The target is 2-C-methyl-D-erythritol 4-phosphate cytidylyltransferase from Thermotoga maritima.

Target sequence: MNVAILLAAGKGERMSENVPKQFLEIEGRMLFEYPLSTFLKSEAIDGVVIVTRREWFEVVEKRVFHEKVLGIVEGGDTRSQSVRSALEFLEKFSPSYVLVHDSARPFLRKKHVSEVLRRARETGAATLALKNSDALVRVENDRIEYIPRKGVYRILTPQAFSYEILKKAHENGGEWADDTEPVQKLGVKIALVEGDPLCFKVTFKEDLELARIIAREWERIP

Starting minibinder: MRKVYFPRPKEKYGDKKYFPVSFEKEYPKDISEEELIKEIEKVLRKLYPDFTEEEIKEQTKIVLEN

Modelled complex:
Amino acid sequence: MNVAILLAAGKGERMSENVPKQFLEIEGRMLFEYPLSTFLKSEAIDGVVIVTRREWFEVVEKRVFHEKVLGIVEGGDTRSQSVRSALEFLEKFSPSYVLVHDSARPFLRKKHVSEVLRRARETGAATLALKNSDALVRVENDRIEYIPRKGVYRILTPQAFSYEILKKAHENGGEWADDTEPVQKLGVKIALVEGDPLCFKVTFKEDLELARIIAREWERIP
Amino acid sequence: MRKVYFPRPKEKYGDKKYFPVSFEKEYPKDISEEELIKEIEKVLRKLYPDFTEEEIKEQTKIVLEN
Repeated sequence: MNVAILLAAGKGERMSENVPKQFLEIEGRMLFEYPLSTFLKSEAIDGVVIVTRREWFEVVEKRVFHEKVLGIVEGGDTRSQSVRSALEFLEKFSPSYVLVHDSARPFLRKKHVSEVLRRARETGAATLALKNSDALVRVENDRIEYIPRKGVYRILTPQAFSYEILKKAHENGGEWADDTEPVQKLGVKIALVEGDPLCFKVTFKEDLELARIIAREWERIP
Repeated sequence: MRKVYFPRPKEKYGDKKYFPVSFEKEYPKDISEEELIKEIEKVLRKLYPDFTEEEIKEQTKIVLEN
């Protein structure tokens, strides 16, 4: 049993809207509904859990109308707390693998879902990633440090894990920007699956404009 | 095709941390009642693995009545 965890508990204040970005409509659908649709159509996914804030449960319920949706779960104040809430809910289902995805990455494709799960079966953990193509610097106290480009990747979602491995990685709490870091600390090898620029996270207002353009053609993109 | 509505179980999900969803599922129009009951119970056991067999049967009756 493979279960997708769709993270939709972010507060969203950075876009100057009172509505969190995952609930903004683009082309007649909320942002979170785009990756949800991919999961519902994916034969590799047996169930979906949506993690959101309590005040959005009724909004989400009206948008999810499918037997694959196992439930809507209350998230925490942080991404890691939201992941842990989903892992707790999933204990009664005993999934073999879980796939964690940010709802602010709307343009999820079935091929990436399948490939991260396939790679997670080999080593216990896999993540979508994209080789970094830009020069990188760290700025501290008005000083610039150039980061060598060789071997640098941007970590994306979806990320797939053995359920038991991810549960163990979270058993002592902690706060992480993704789930591969705590899993790697257990000694698990993280497989990287090549993504592409369509896997971007809607972060800025400009990303939302780009998302509207892509959404018009989304049903045509394989 | 015959549409069957699956409501949320009312009594187990009041002020809980999670919220099961409702949905519809389609079945062949000529499906027998006996086979439909078996199919509904399969869906409910998947969604509610913590339900007893009595709770599954009671929820199956609710599904059939809607």

All structures and binding changes here come from a computational model that evaluates predicted interfaces; none is measured.

## Step 1: V21M

Problem: Does V21M lose or gain affinity relative to the starting binder, our first parent sequence?

Solution: Neither, the model predicts, so V21 stays. This loop valine rests against target V64, V69 and I72. The longer methionine keeps those contacts and reaches target E61, to no evident benefit.

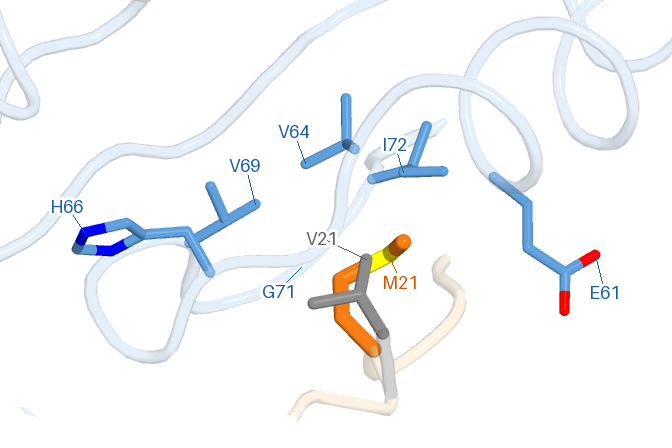
V21M, with the old side chain in gray, the new in orange, and target residues including E61, V64, V69 and I72 in blue. Here and below, any dashes link polar atoms that lie close in one sampled model; some don't hold up in repeat predictions, and the text doesn't count them.

## Step 2: E24Y

Problem: Does E24Y reduce the binder's hold on the target?

Solution: No, the predicted hold is about the same, and E24 stays. The glutamate, on the binder's second strand, lies against target F65, whereas tyrosine finds no lasting partner. Binder Y5 also leaves F65, though new hydrogen bonds elsewhere may compensate.

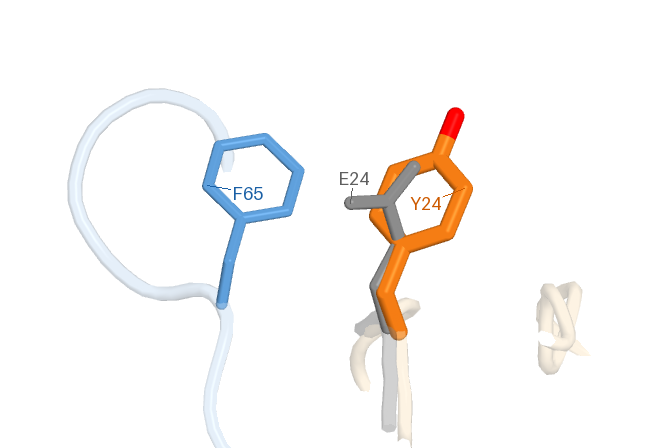
E24Y beside target F65.

## Step 3: K17R

Problem: Is binding lower or higher after K17R?

Solution: Slightly higher in the prediction, and K17R joins the parent sequence. Both loop residues form a backbone hydrogen bond with target E74 and a salt bridge with target E88. Arginine's broad guanidinium group adds a hydrogen bond to target S85, a plausible source of the small gain.

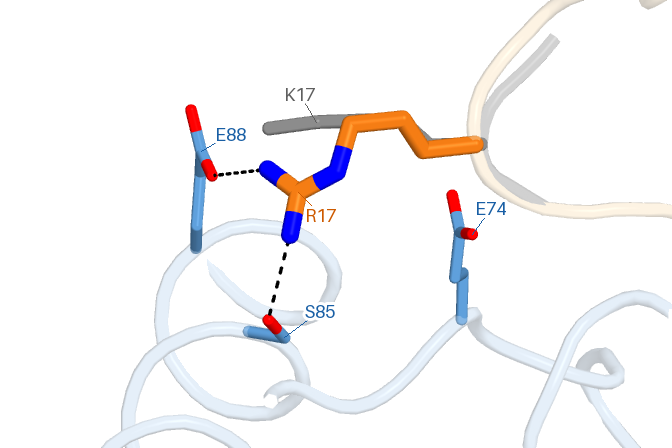
K17R with target E74, S85 and E88.

## Step 4: R17I

Problem: How does R17I bind compared with the parent sequence?

Solution: Probably more weakly, according to the model, so R17 stays. Isoleucine settles against target R54 and F57, giving up the polar links to target E74, S85 and E88. Nearby binder K16 and F19 lose backbone hydrogen bonds too, suggesting that the loop sits less well.

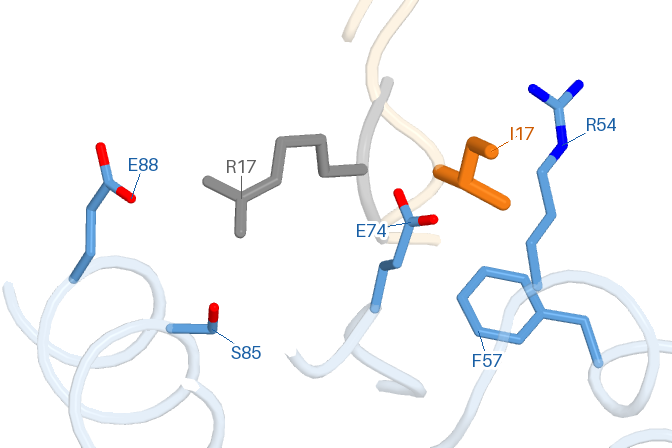
R17I among target R54, F57, E74, S85 and E88.

## Step 5: S22N

Problem: Does the S22N variant lose or gain affinity?

Solution: Neither is predicted, and S22 stays. This loop serine only grazes the target. Asparagine hydrogen-bonds to target E61 and leans on target F65, but binder Y5 and E24 lose touch with F65, so the trade may be even.

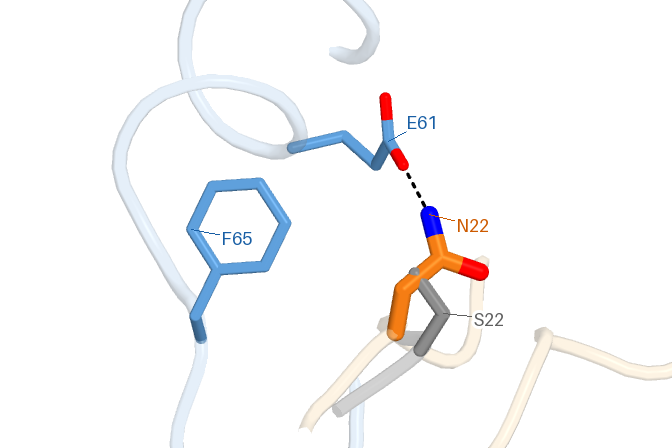
S22N near target E61 and F65.

## Step 6: K16V

Problem: Does K16V loosen the binder's hold?

Solution: No, the computed hold is essentially unaffected, and K16 stays. Valine swaps this loop position's backbone hydrogen bond to target R54 for packing against the same residue. Either arrangement seems acceptable.

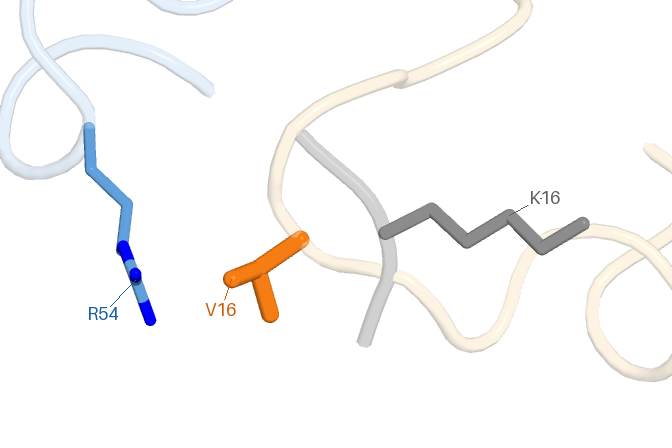
K16V next to target R54.

## Step 7: Y18W/V21M

Problem: Is binding lower or higher after Y18W/V21M?

Solution: Lower, the model predicts, so neither change is kept. In the binder's loop, tryptophan retains tyrosine's contacts with target V73 and F89 and adds K92, while methionine again reaches target E61. Between them, binder F19 stops packing against target E61 and I72. V21M alone was neutral earlier, so the bulky tryptophan, alone or with methionine, may be displacing its neighbor.

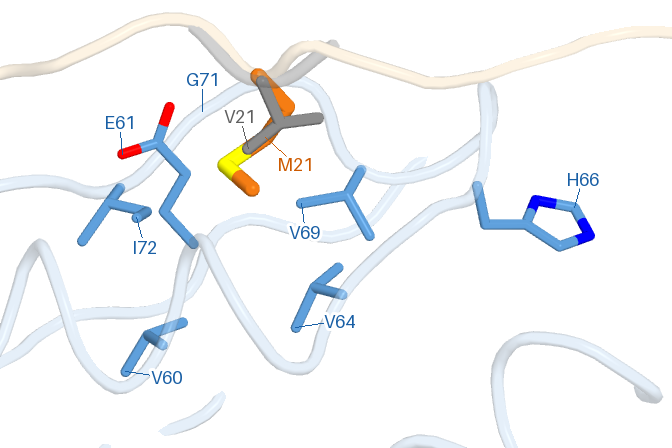
V21M with target E61, V64, V69 and I72.

## Step 8: F19I/I62K

Problem: How does F19I/I62K bind compared with the parent sequence?

Solution: It is predicted to bind more tightly, and both changes carry forward. Like phenylalanine, the loop isoleucine nestles against target F57, E61 and I72 and pairs with the I72 backbone. Binder position 62, on the second helix, makes no consistent target contact either way. Binder R17 gains a salt bridge to target E74, but the contacts don't reveal which change helps.

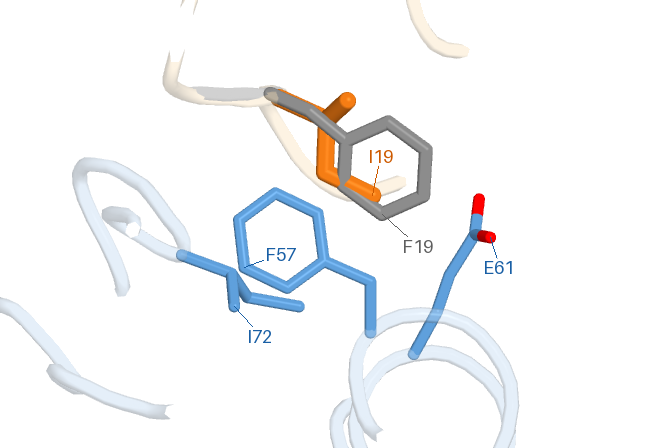
F19I against target F57, E61 and I72.

## Step 9: R8K/K46Q

Problem: Does R8K/K46Q lose or gain affinity?

Solution: Predicted affinity hardly moves, so the parent sequence stands. Lysine at loop position 8 preserves the salt bridge to target E61 without arginine's packing, hinting that the charge suffices. On the binder's first helix, position 46 only skims the target as either lysine or glutamine.

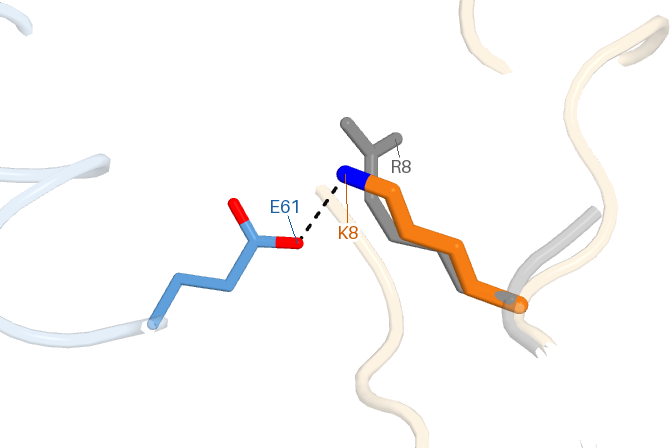
R8K beside target E61.

## Step 10: Y18L/I19Y

Problem: Does Y18L/I19Y reduce the binder's hold?

Solution: Yes, the predicted hold is far weaker, and both changes are dropped. Leucine still touches target F89 but loses Y18's contact with target V73 and, lacking a hydroxyl, its hydrogen bond to target K92. The new Y19 keeps isoleucine's partners. Binder K16 loses its hydrogen bond to target R54, and their positive charges now sit close together. The pair may distort the loop, though neither change is tested alone.

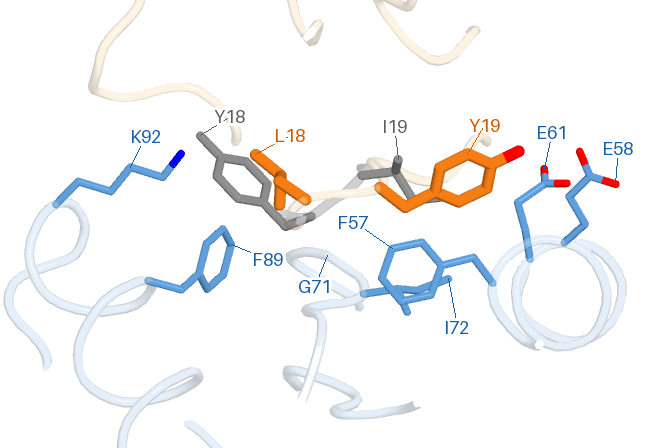
Y18L/I19Y with target F57, E61, I72, F89 and K92.

## Step 11: K25S/K46A

Problem: Is binding lower or higher after K25S/K46A?

Solution: Lower in the model, so both lysines stay. K25, on the binder's second strand, lies along target E67 and forms a salt bridge with it. Short, neutral serine offers only a hydrogen bond. Binder position 46 is peripheral before and after, making the lost charge pair the likelier, though unproven, cause.

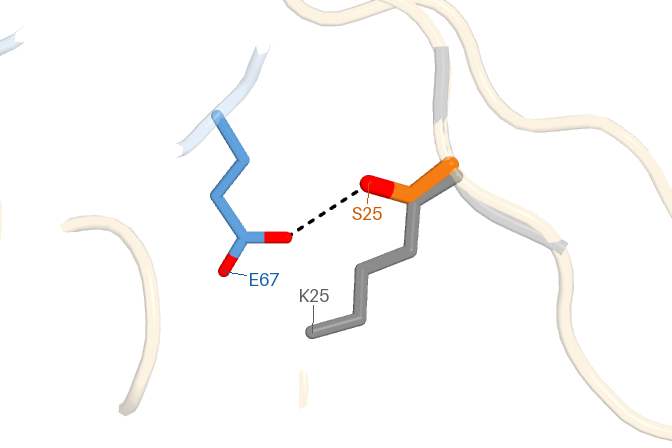
K25S next to target E67.

## Step 12: E24D/K46R

Problem: How does E24D/K46R bind compared with the parent sequence?

Solution: Slightly more tightly, by prediction, and both changes are kept. Aspartate preserves the strand's contact with target F65. Where lysine only brushed target D46 and F93, arginine forms a salt bridge with target E67. That link from the helix may explain the gain, although E24D could contribute.

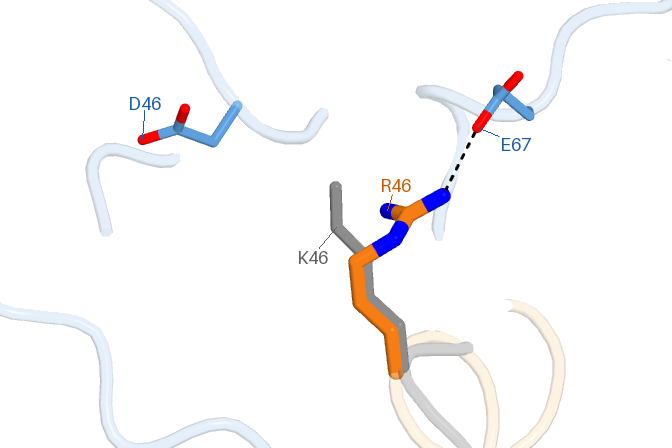
K46R with target D46 and E67.

## Step 13: L47K/E55D

Problem: Does L47K/E55D lose or gain affinity?

Solution: The model sees neither gain nor loss, and the parent sequence stands. Leucine on the binder's first helix scarcely meets the target, while lysine hydrogen-bonds to the backbone of target E67 and V69. The cost of stripping water from its charge may cancel the benefit. Binder position 55, on the second helix, has no stable target partner in either form.

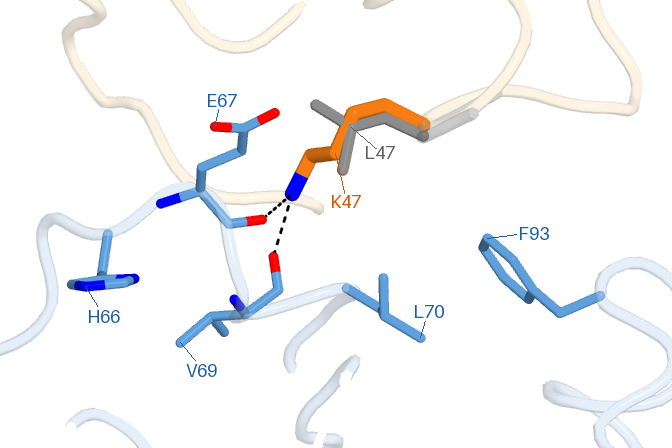
L47K near target E67, V69, L70 and F93.

## Step 14: Y18V/S22V

Problem: Does Y18V/S22V loosen the binder's hold?

Solution: Yes, the computed hold is reduced, and neither loop change is kept. Binder V18 still meets target V73 and F89, and binder V22 now rests on target F65. However, binder Y5 and D24 lose F65, and binder R8 stops packing against target E61. Valine may cover less surface than tyrosine's ring, but the contacts don't single out a cause.

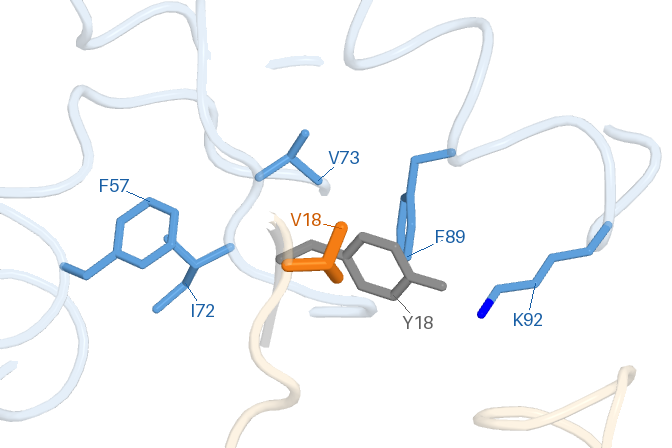
Y18V with target V73, F89 and K92.

## Step 15: R17W/R46N

Problem: Is binding lower or higher after R17W/R46N?

Solution: Predicted binding is lower, so both arginines stay. In this parent sequence, R17's only persistent contact is its backbone bond to target E74. Tryptophan keeps that and spreads across target V73, S85, E88 and F89, while asparagine forfeits the salt bridge to target E67. The added packing apparently cannot make up for removing positive charge near these acidic residues.

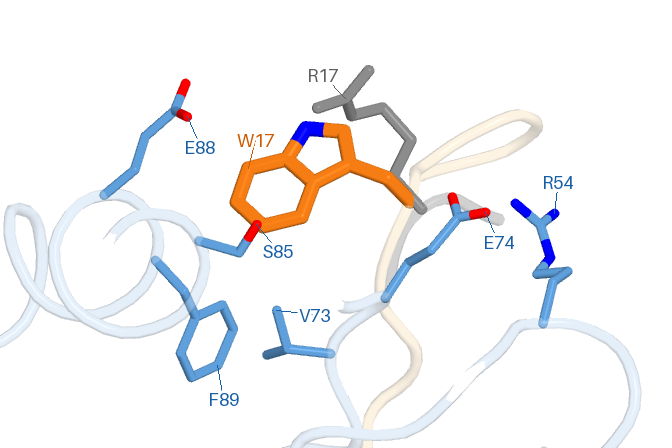
R17W among target V73, E74, S85, E88 and F89.

## Step 16: I19N

Problem: How does I19N bind compared with the parent sequence?

Solution: It is expected to bind more weakly, so I19 stays. Asparagine keeps the backbone bond to target I72 and the contact with target F57, and adds hydrogen bonds to target R54 and E61. It loses isoleucine's packing against E61 and I72, however, and binder V21 leaves target V64. Polar bonds seem a poor substitute for a hydrophobic fit here.

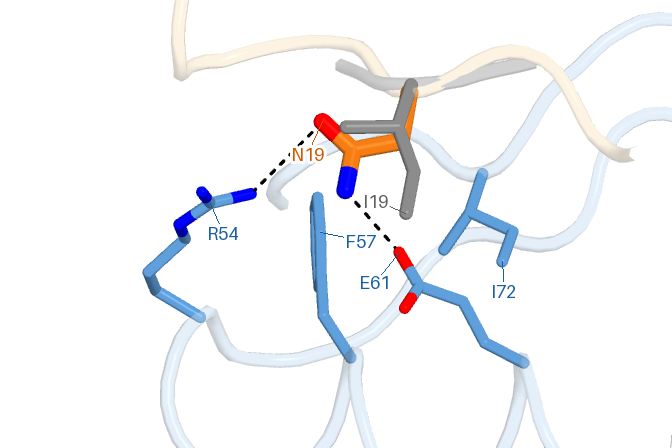
I19N with target R54, F57, E61 and I72.

## What the predictions favor

The best design carries K17R/F19I/E24D/K46R/I62K and is predicted to bind far better than the start, with a confidently modeled interface.

Final sequence: MRKVYFPRPKEKYGDKRYIPVSFDKEYPKDISEEELIKEIEKVLRRLYPDFTEEEIKEQTKKVLEN

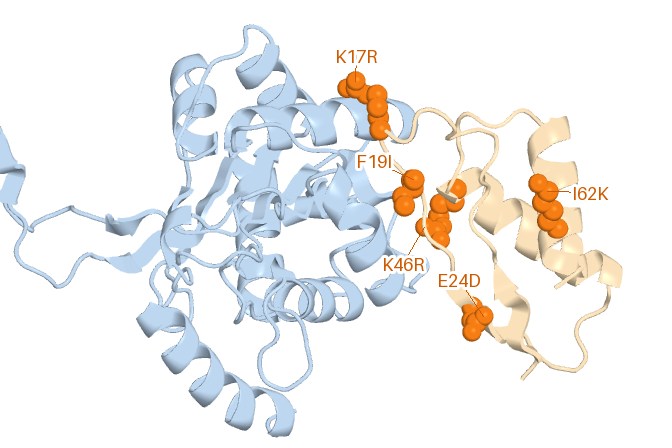
The final complex, with the target in pale blue, the binder in pale orange, and side chains that differ from the start as orange spheres.

The binder's loop from 16 to 21 carries the center of the interface, pairing its backbone with target I72 and E74. The predictions favor arginine at binder position 17, tyrosine at 18 against target V73 and F89, and hydrophobic isoleucine at 19 against target F57, E61 and I72. Valine is enough at binder position 21.

Around that loop, the favored design matches charges: binder R8 with target E61, binder K25 and R46 with target E67, and binder D50 with target K92. Binder positions 16, 22 and 24 each tolerate a substitution with little predicted effect.

The results argue against asparagine at binder position 19 and probably isoleucine at 17. Replacing binder Y18 or removing the positive charges paired with target E67 also looks risky, though that evidence comes from paired changes. An added contact often brings no predicted gain, especially when the loop's existing packing or backbone bonds are lost in exchange.